Design review of a minibinder against a Sphingomonas MarR-type protein

The starting design was a helical minibinder of 93 residues that sat against its target, an HTH marR-type domain-containing protein from Sphingomonas, mainly through its third and fourth helices. All structures and outcomes here were computed rather than measured, and real binding may differ.

Target sequence, possibly one domain of the protein: MFVEPRWDMLLDLYVARLKELKISVSSLCVAANIPTTTALRHIAELVQHGEIKRTPDPTDQRRAFLDLSDHTFARMNDWIDHCL

Starting design: MSYLEQAKEAIDDFFRKVKEEGLSSKEAQKLFLKKFKEAMKILKKAKKEGDEDVMEINAAILKFLFNVARMYPTKENKKILKDFVNNIKKEAQ

Backbone model:
Amino acid sequence: MFVEPRWDMLLDLYVARLKELKISVSSLCVAANIPTTTALRHIAELVQHGEIKRTPDPTDQRRAFLDLSDHTFARMNDWIDHCL
Amino acid sequence: MSYLEQAKEAIDDFFRKVKEEGLSSKEAQKLFLKKFKEAMKILKKAKKEGDEDVMEINAAILKFLFNVARMYPTKENKKILKDFVNNIKKEAQ
């Protein structure tokens, strides 16, 4: 039901984008509440498919931030705007 | 319990009951509206008190509404989701 981790990750990123907040890879993994290796695999798939984008933390390049791609953010907004 | 935990418990109770009790769409809709009302009361209290978890409560409720609108894509549920998203956008400005 709501146990689809990739969809849940997209929703977390959608909320963050609306609030103009940055989310790190580690924070999203913790929020997903699944094994970290599984969460990282899902994140890699979402990046590979262009659903989200990953950028290095300019203050610590061993960390990275995640955001929806502009395309995915626009599609989610379109879904909401036309769901009536 | 914190306001965040209370909101999450109301939301989790909805999904647990739908999964375990085999609710009809009509029964699920009634339970959804009840749990959504509970979550919104908790959010209102958290905002009034300046609770540090208001952002996470908003996120939990948004995820709840998105998932319900996907499971039960009625006009009512989609409108509830749209209205909530629009309120978040207004507050972020």

On binder helix 3, M55 lay against target K19 and L21, A59 against V15, and L62 against Y14 and V15. Binder K63 formed salt bridges with target D8 and D12, F66 sat among target W7, L11, Y14, W79 and I80, and N67 and R70 met target W7. On helix 4, K78, L81, K82 and V85 covered the target's C-terminal stretch, while I88 and K89 rested on target L18. From helix 1, F15 reached the target's N-terminus. Each variant was made from the current lead, the best design up to that point, and compared with it.

Under the binder substitution K89L, predicted binding was impaired. The helix 4 lysine had rested on target L18, and with leucine the binder could not be placed reliably. A hydrophobic neighbour might seem to invite leucine, but the lysine's reach or charged tip may have mattered more.

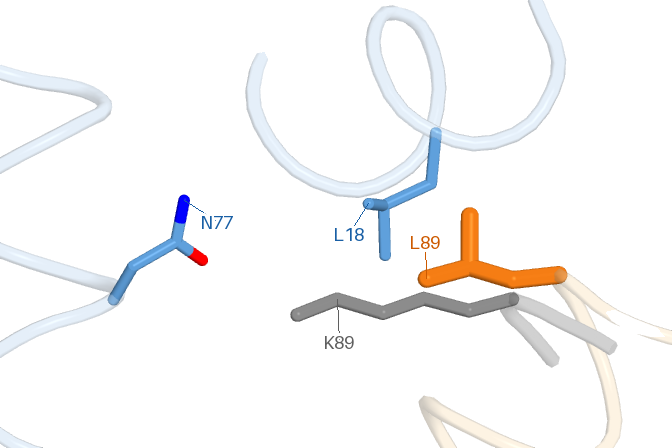
Binder K89L beside target L18 and N77, with the old side chain in gray, the new one in orange and target residues in blue. Each close-up shows one of several predicted models, with close polar atoms joined by dashes; the description keeps to bonds found in a majority of the models.

With N67M and K75I, the complex was expected to form about as readily, and the lead was retained. On helix 3, position 67 traded a hydrogen bond to target W7 for contact with F2, while position 75 on helix 4 had no lasting contact either way. The binder shifted, gaining contacts with target M1, I23 and A31 and losing others with V15, K19 and L21, perhaps an even exchange.

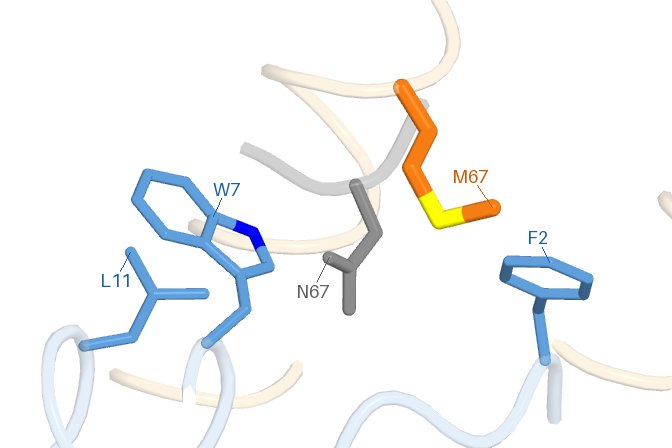
Binder N67M with target F2, W7 and L11.

Together, N67V and K89S made for a worse predicted binder. They replaced the asparagine bonded to target W7 and the lysine lying on target L18, and no dependable arrangement of the complex emerged. Losing K89 had already been costly, although the valine may share the blame here.

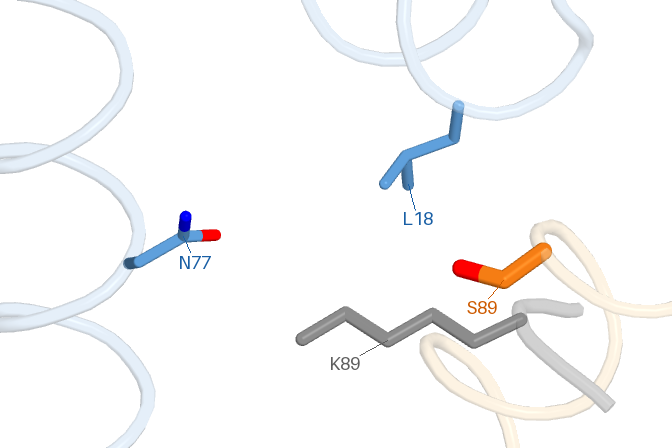
Binder K89S with target L18 and N77.

Modelled binding under F15L was roughly preserved, and the substitution was not kept. The smaller helix 1 side chain still reached target M1 but no longer F2, suggesting that the contact between the two aromatic rings contributed little.

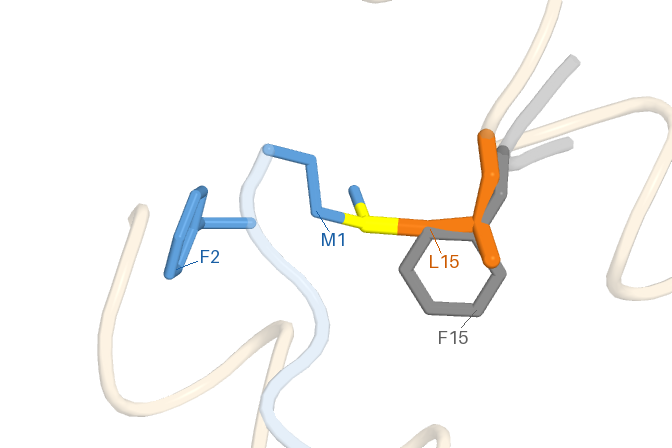
Binder F15L with target M1 and F2.

With N58Q and N67F, the complex was predicted to form more readily, and this variant became the current lead. Binder N58 on helix 3 had only grazed target K19, whereas glutamine, longer by a methylene, lay against it and formed a hydrogen bond. Binder F67 gave up the hydrogen bond to target W7 and met the aromatic F2. Either substitution could have helped, and their effects were not separated.

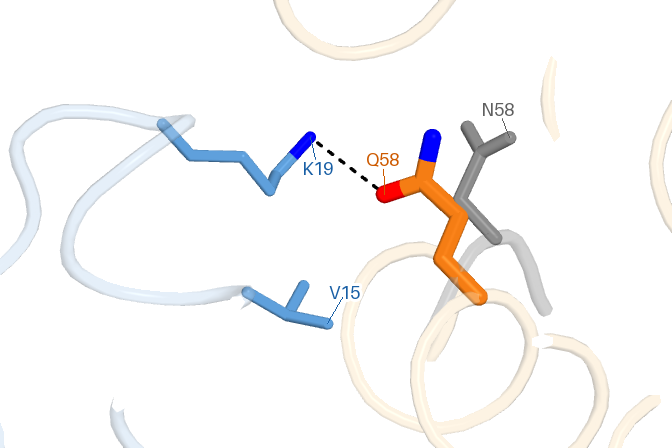
Binder N58Q with target V15 and K19.

K63Y made for a worse binder in the prediction. Tyrosine at this helix 3 position kept the contacts with target F2 and L11 but lost the contact with D8 and the salt bridge to D12. A neutral ring probably suited this acidic patch poorly, and a new salt bridge from binder E91 to target K19 did not compensate.

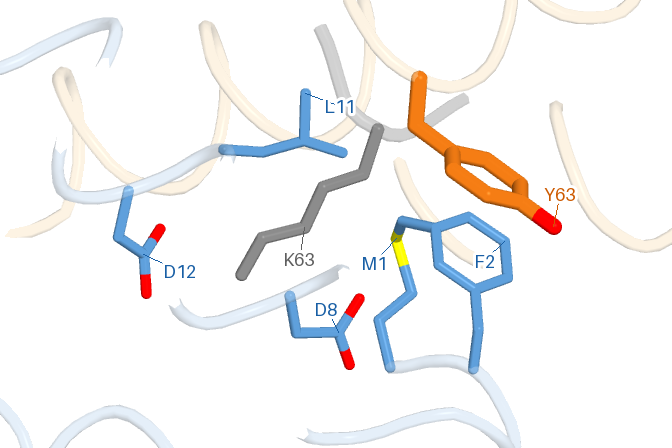
Binder K63Y with target F2, D8, L11 and D12.

Computed binding under L62Y was severely impaired. The leucine, in the middle of helix 3, had fitted against target L11, Y14 and V15, and with tyrosine the binder's placement became uncertain. This hydrophobic site probably could not accommodate a larger ring with a polar hydroxyl.

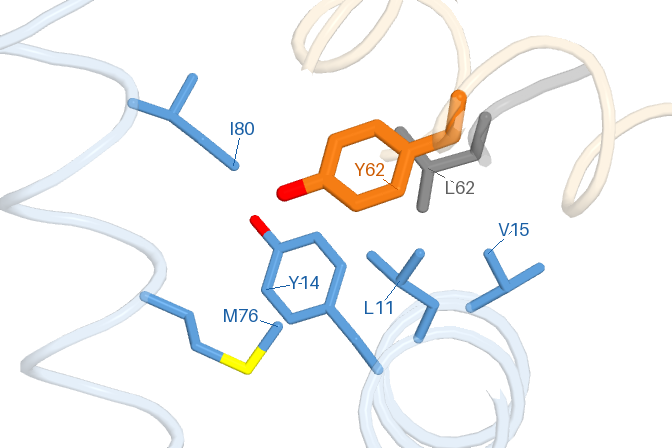
Binder L62Y with target L11, Y14, V15, M76 and I80.

After K78R, the complex was expected to form about as readily, so the lead stood. Both residues touched target C83 from helix 4, as befits an exchange of long, positive side chains. Binder F66 lost contact with target W79 at no evident cost.

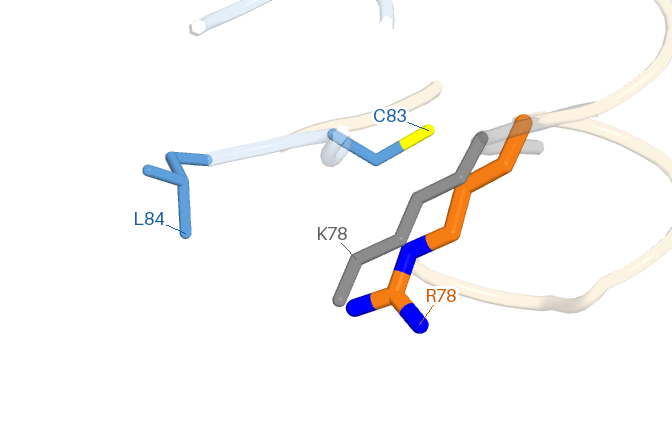
Binder K78R with target C83 and L84.

The pair M55Y and K89V gave a worse predicted binder. The tyrosine kept methionine's contacts with target A16, K19 and L21, added D12, V15 and I23, and hydrogen-bonded to the D12 backbone. The valine still touched target L18. These contacts did not explain the decline, which could have come from losing K89, from the tyrosine's bulk, or from both.

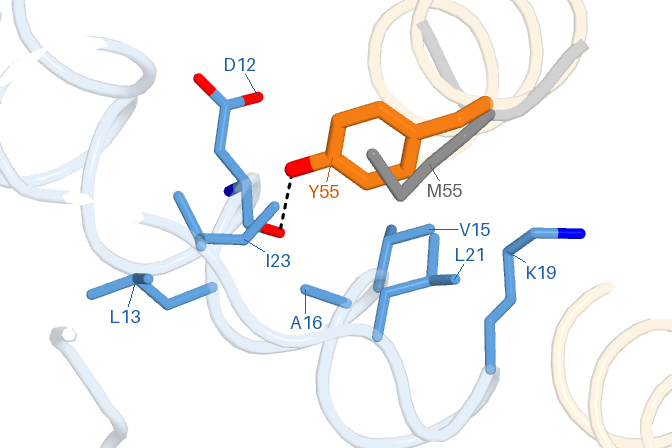
Binder M55Y with target D12, V15, A16, K19, L21 and I23.

Binding under F66E was predicted to be impaired. In the current lead, this helix 3 ring lay against target W7, L11 and W79, of which glutamate kept only W79. The likely costs were lost hydrophobic contact and a charge placed among nonpolar side chains.

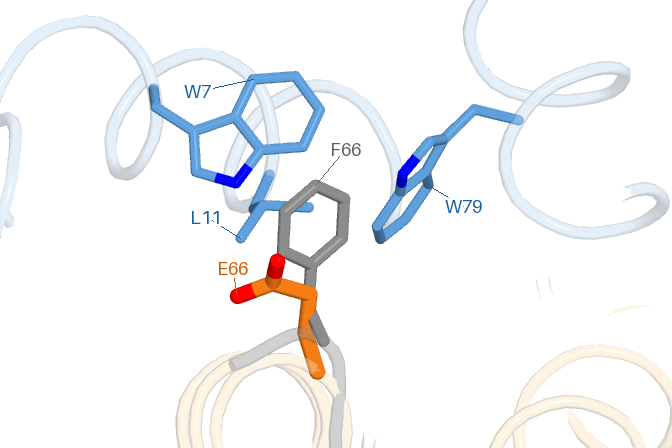
Binder F66E with target W7, L11 and W79.

With N87K, the modelled complex formed about as readily, and the lead was unchanged. Neither side chain at this helix 4 position engaged the target consistently, which probably explains the tolerance. Elsewhere, binder F67 moved from target F2 to M1, and binder K78 from target C83 to L84.

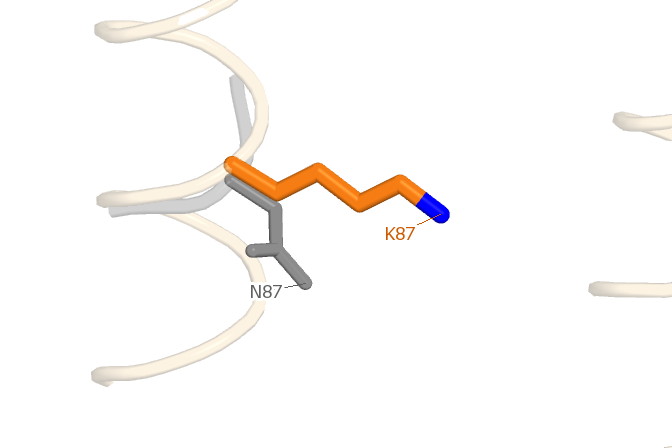
Binder N87K, with no target residue near enough to be drawn.

A59S made for a better predicted binder and was carried forward with N58Q and N67F. Alanine and serine alike only brushed target D12 and V15 from helix 3, so the contacts offered no clear reason. A small hydroxyl may simply be a better neighbour for the aspartate.

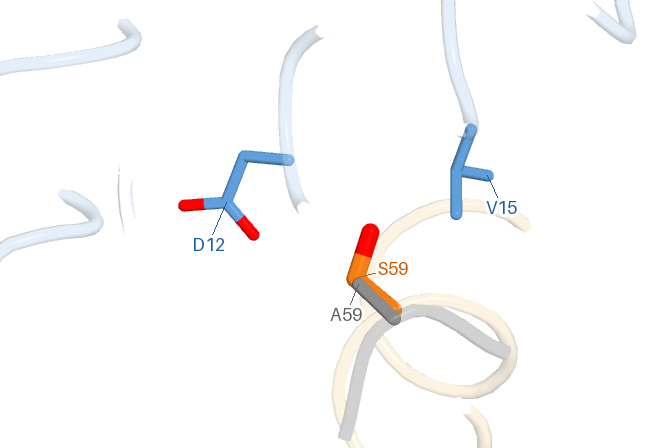
Binder A59S with target D12 and V15.

Under K63M and K89H, expected binding was greatly impaired. Binder K63 had touched target F2, D8 and L11 and formed a salt bridge with D12. In this lead, binder K89 both rested on target L18 and hydrogen-bonded to N77. With both lysines replaced, the prediction gave no trustworthy binding arrangement.

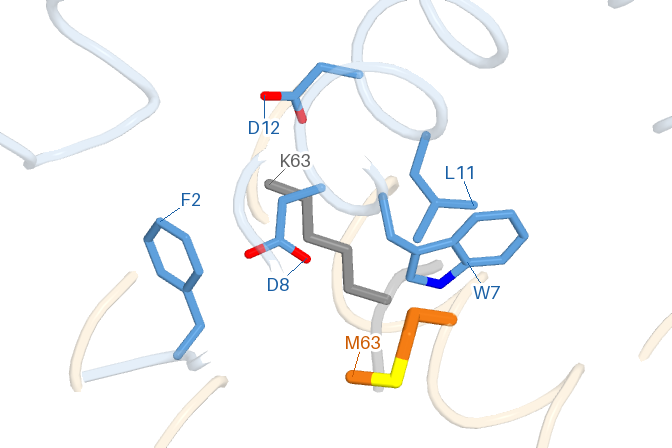
Binder K63M with target F2, W7, D8, L11 and D12.

With K63M alone, the complex was predicted to form far less readily, so this substitution was sufficient for a large loss. Methionine kept only target L11, and a new hydrogen bond from binder S59 to target D12 did not make up for the change. Because methionine resembles lysine in shape and flexibility, the result pointed, as K63Y had, to the value of the positive charge.

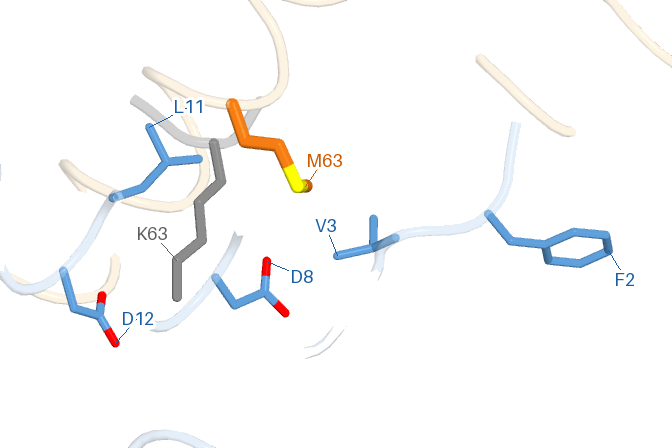
Binder K63M with target F2, V3, D8, L11 and D12.

A69F with I88M made for a worse computed binder. Position 69 on helix 3 stayed marginal, skimming target C83 instead of L84, while M88 on helix 4 kept target L18 and added V15. Meanwhile binder L62 lost target V15, and binder V85 lost target Y14. The pair may have disturbed the central hydrophobic fit, but neither substitution could be singled out.

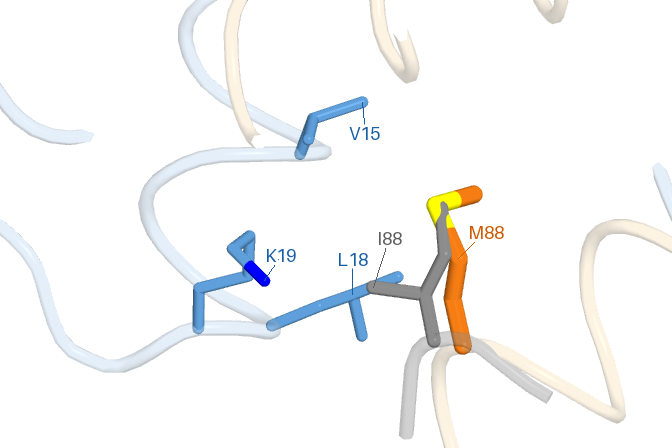
Binder I88M with target V15, L18 and K19.

Predicted binding under M55P was impaired. In this lead, methionine touched target A16, K19 and I23, whereas proline reached K19 and L21. Proline is shorter and lacks a backbone amide hydrogen, so it may have covered the patch less well or strained this end of helix 3.

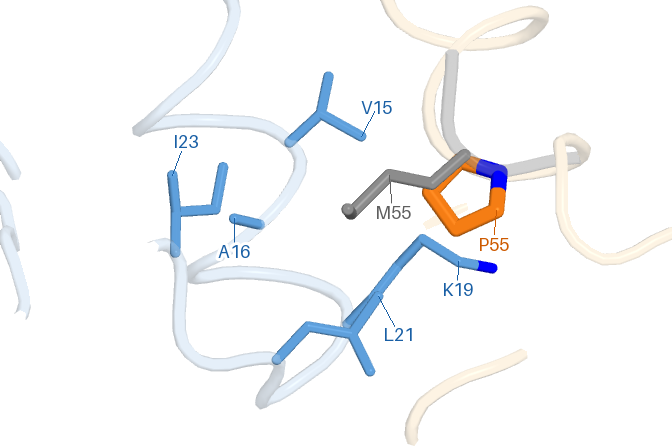
Binder M55P with target A16, K19, L21 and I23.

When K78R was made in the lead carrying S59, the complex was again expected to form about as readily, and lysine stayed. Where lysine had only grazed target C83, arginine hydrogen-bonded to its backbone and lay against both C83 and L84. Extra contact at the target's very end, which may be mobile, brought no clear benefit.

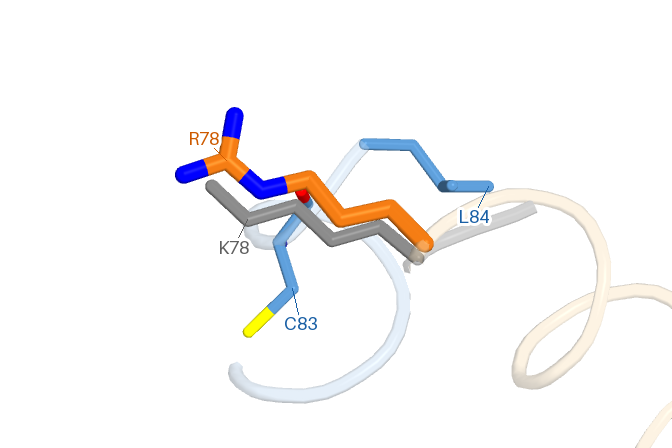
Binder K78R with target C83 and L84.

E56W made for a far better predicted binder and became the current lead. The helix 3 glutamate had made no persistent contact, whereas tryptophan reached target D12, I23, S27 and A31. Its broad ring probably covered unused surface, and removing a negative charge near target D12 may also have helped. Binder S59 now sat against target D12 and V15 and hydrogen-bonded to D12, although that bond had also appeared in variants that fared worse.

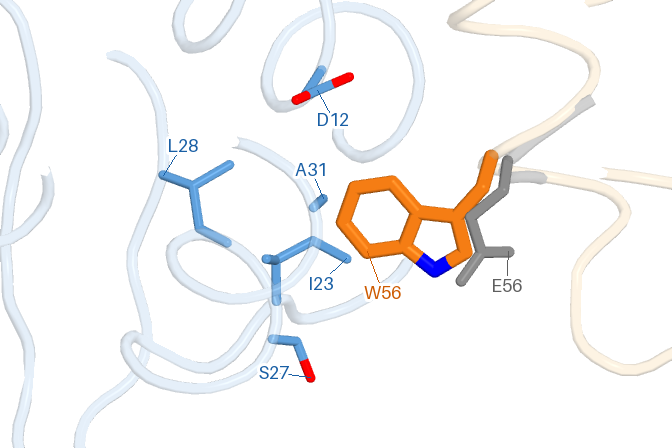
Binder E56W with target D12, I23, S27, L28 and A31.

The best design overall carried E56W, N58Q, A59S and N67F, all on helix 3. It was predicted to bind far better than the starting design, and its interface was modelled with confidence.

Final design: MSYLEQAKEAIDDFFRKVKEEGLSSKEAQKLFLKKFKEAMKILKKAKKEGDEDVMWIQSAILKFLFFVARMYPTKENKKILKDFVNNIKKEAQ

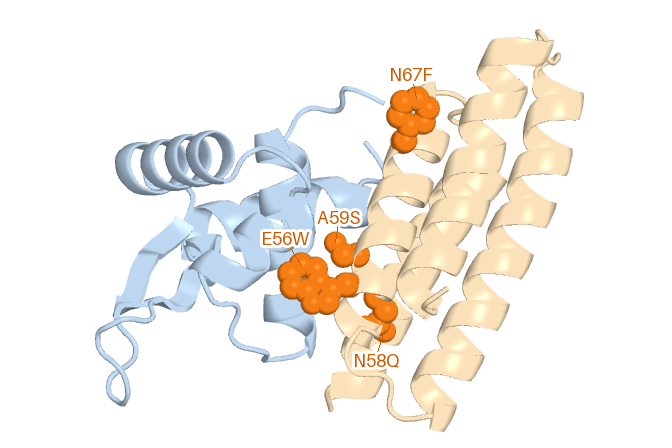
The whole final complex, with the target in pale blue, the binder in pale orange and the side chains that differ from the start as orange spheres.

Against this target, the predictions favored a hydrophobic centre on binder helix 3, with leucine at 62 against target L11, Y14 and V15 and phenylalanine at 66 against W7. Beside it they favored a positive lysine at 63 and a small, polar serine at 59, both facing target D12. At the near end of that helix, they preferred a flexible methionine at 55 and a large aromatic at 56, reaching target I23, S27 and A31. Glutamine at 58, bonded to target K19, was supported only in combination with F67, which was not among the final contacts.

On binder helix 4, K82, V85, I88 and K89 completed the interface, covering target Y14, L18 and the stretch around I80, though K82 and V85 were never varied. Every variant that replaced K89 fared worse, while K78R and N87K made little difference. The predictions argued against removing the lysines at 63 and 89, or introducing tyrosine at 62, glutamate at 66 or proline at 55, and they did not reward added contacts for their own sake.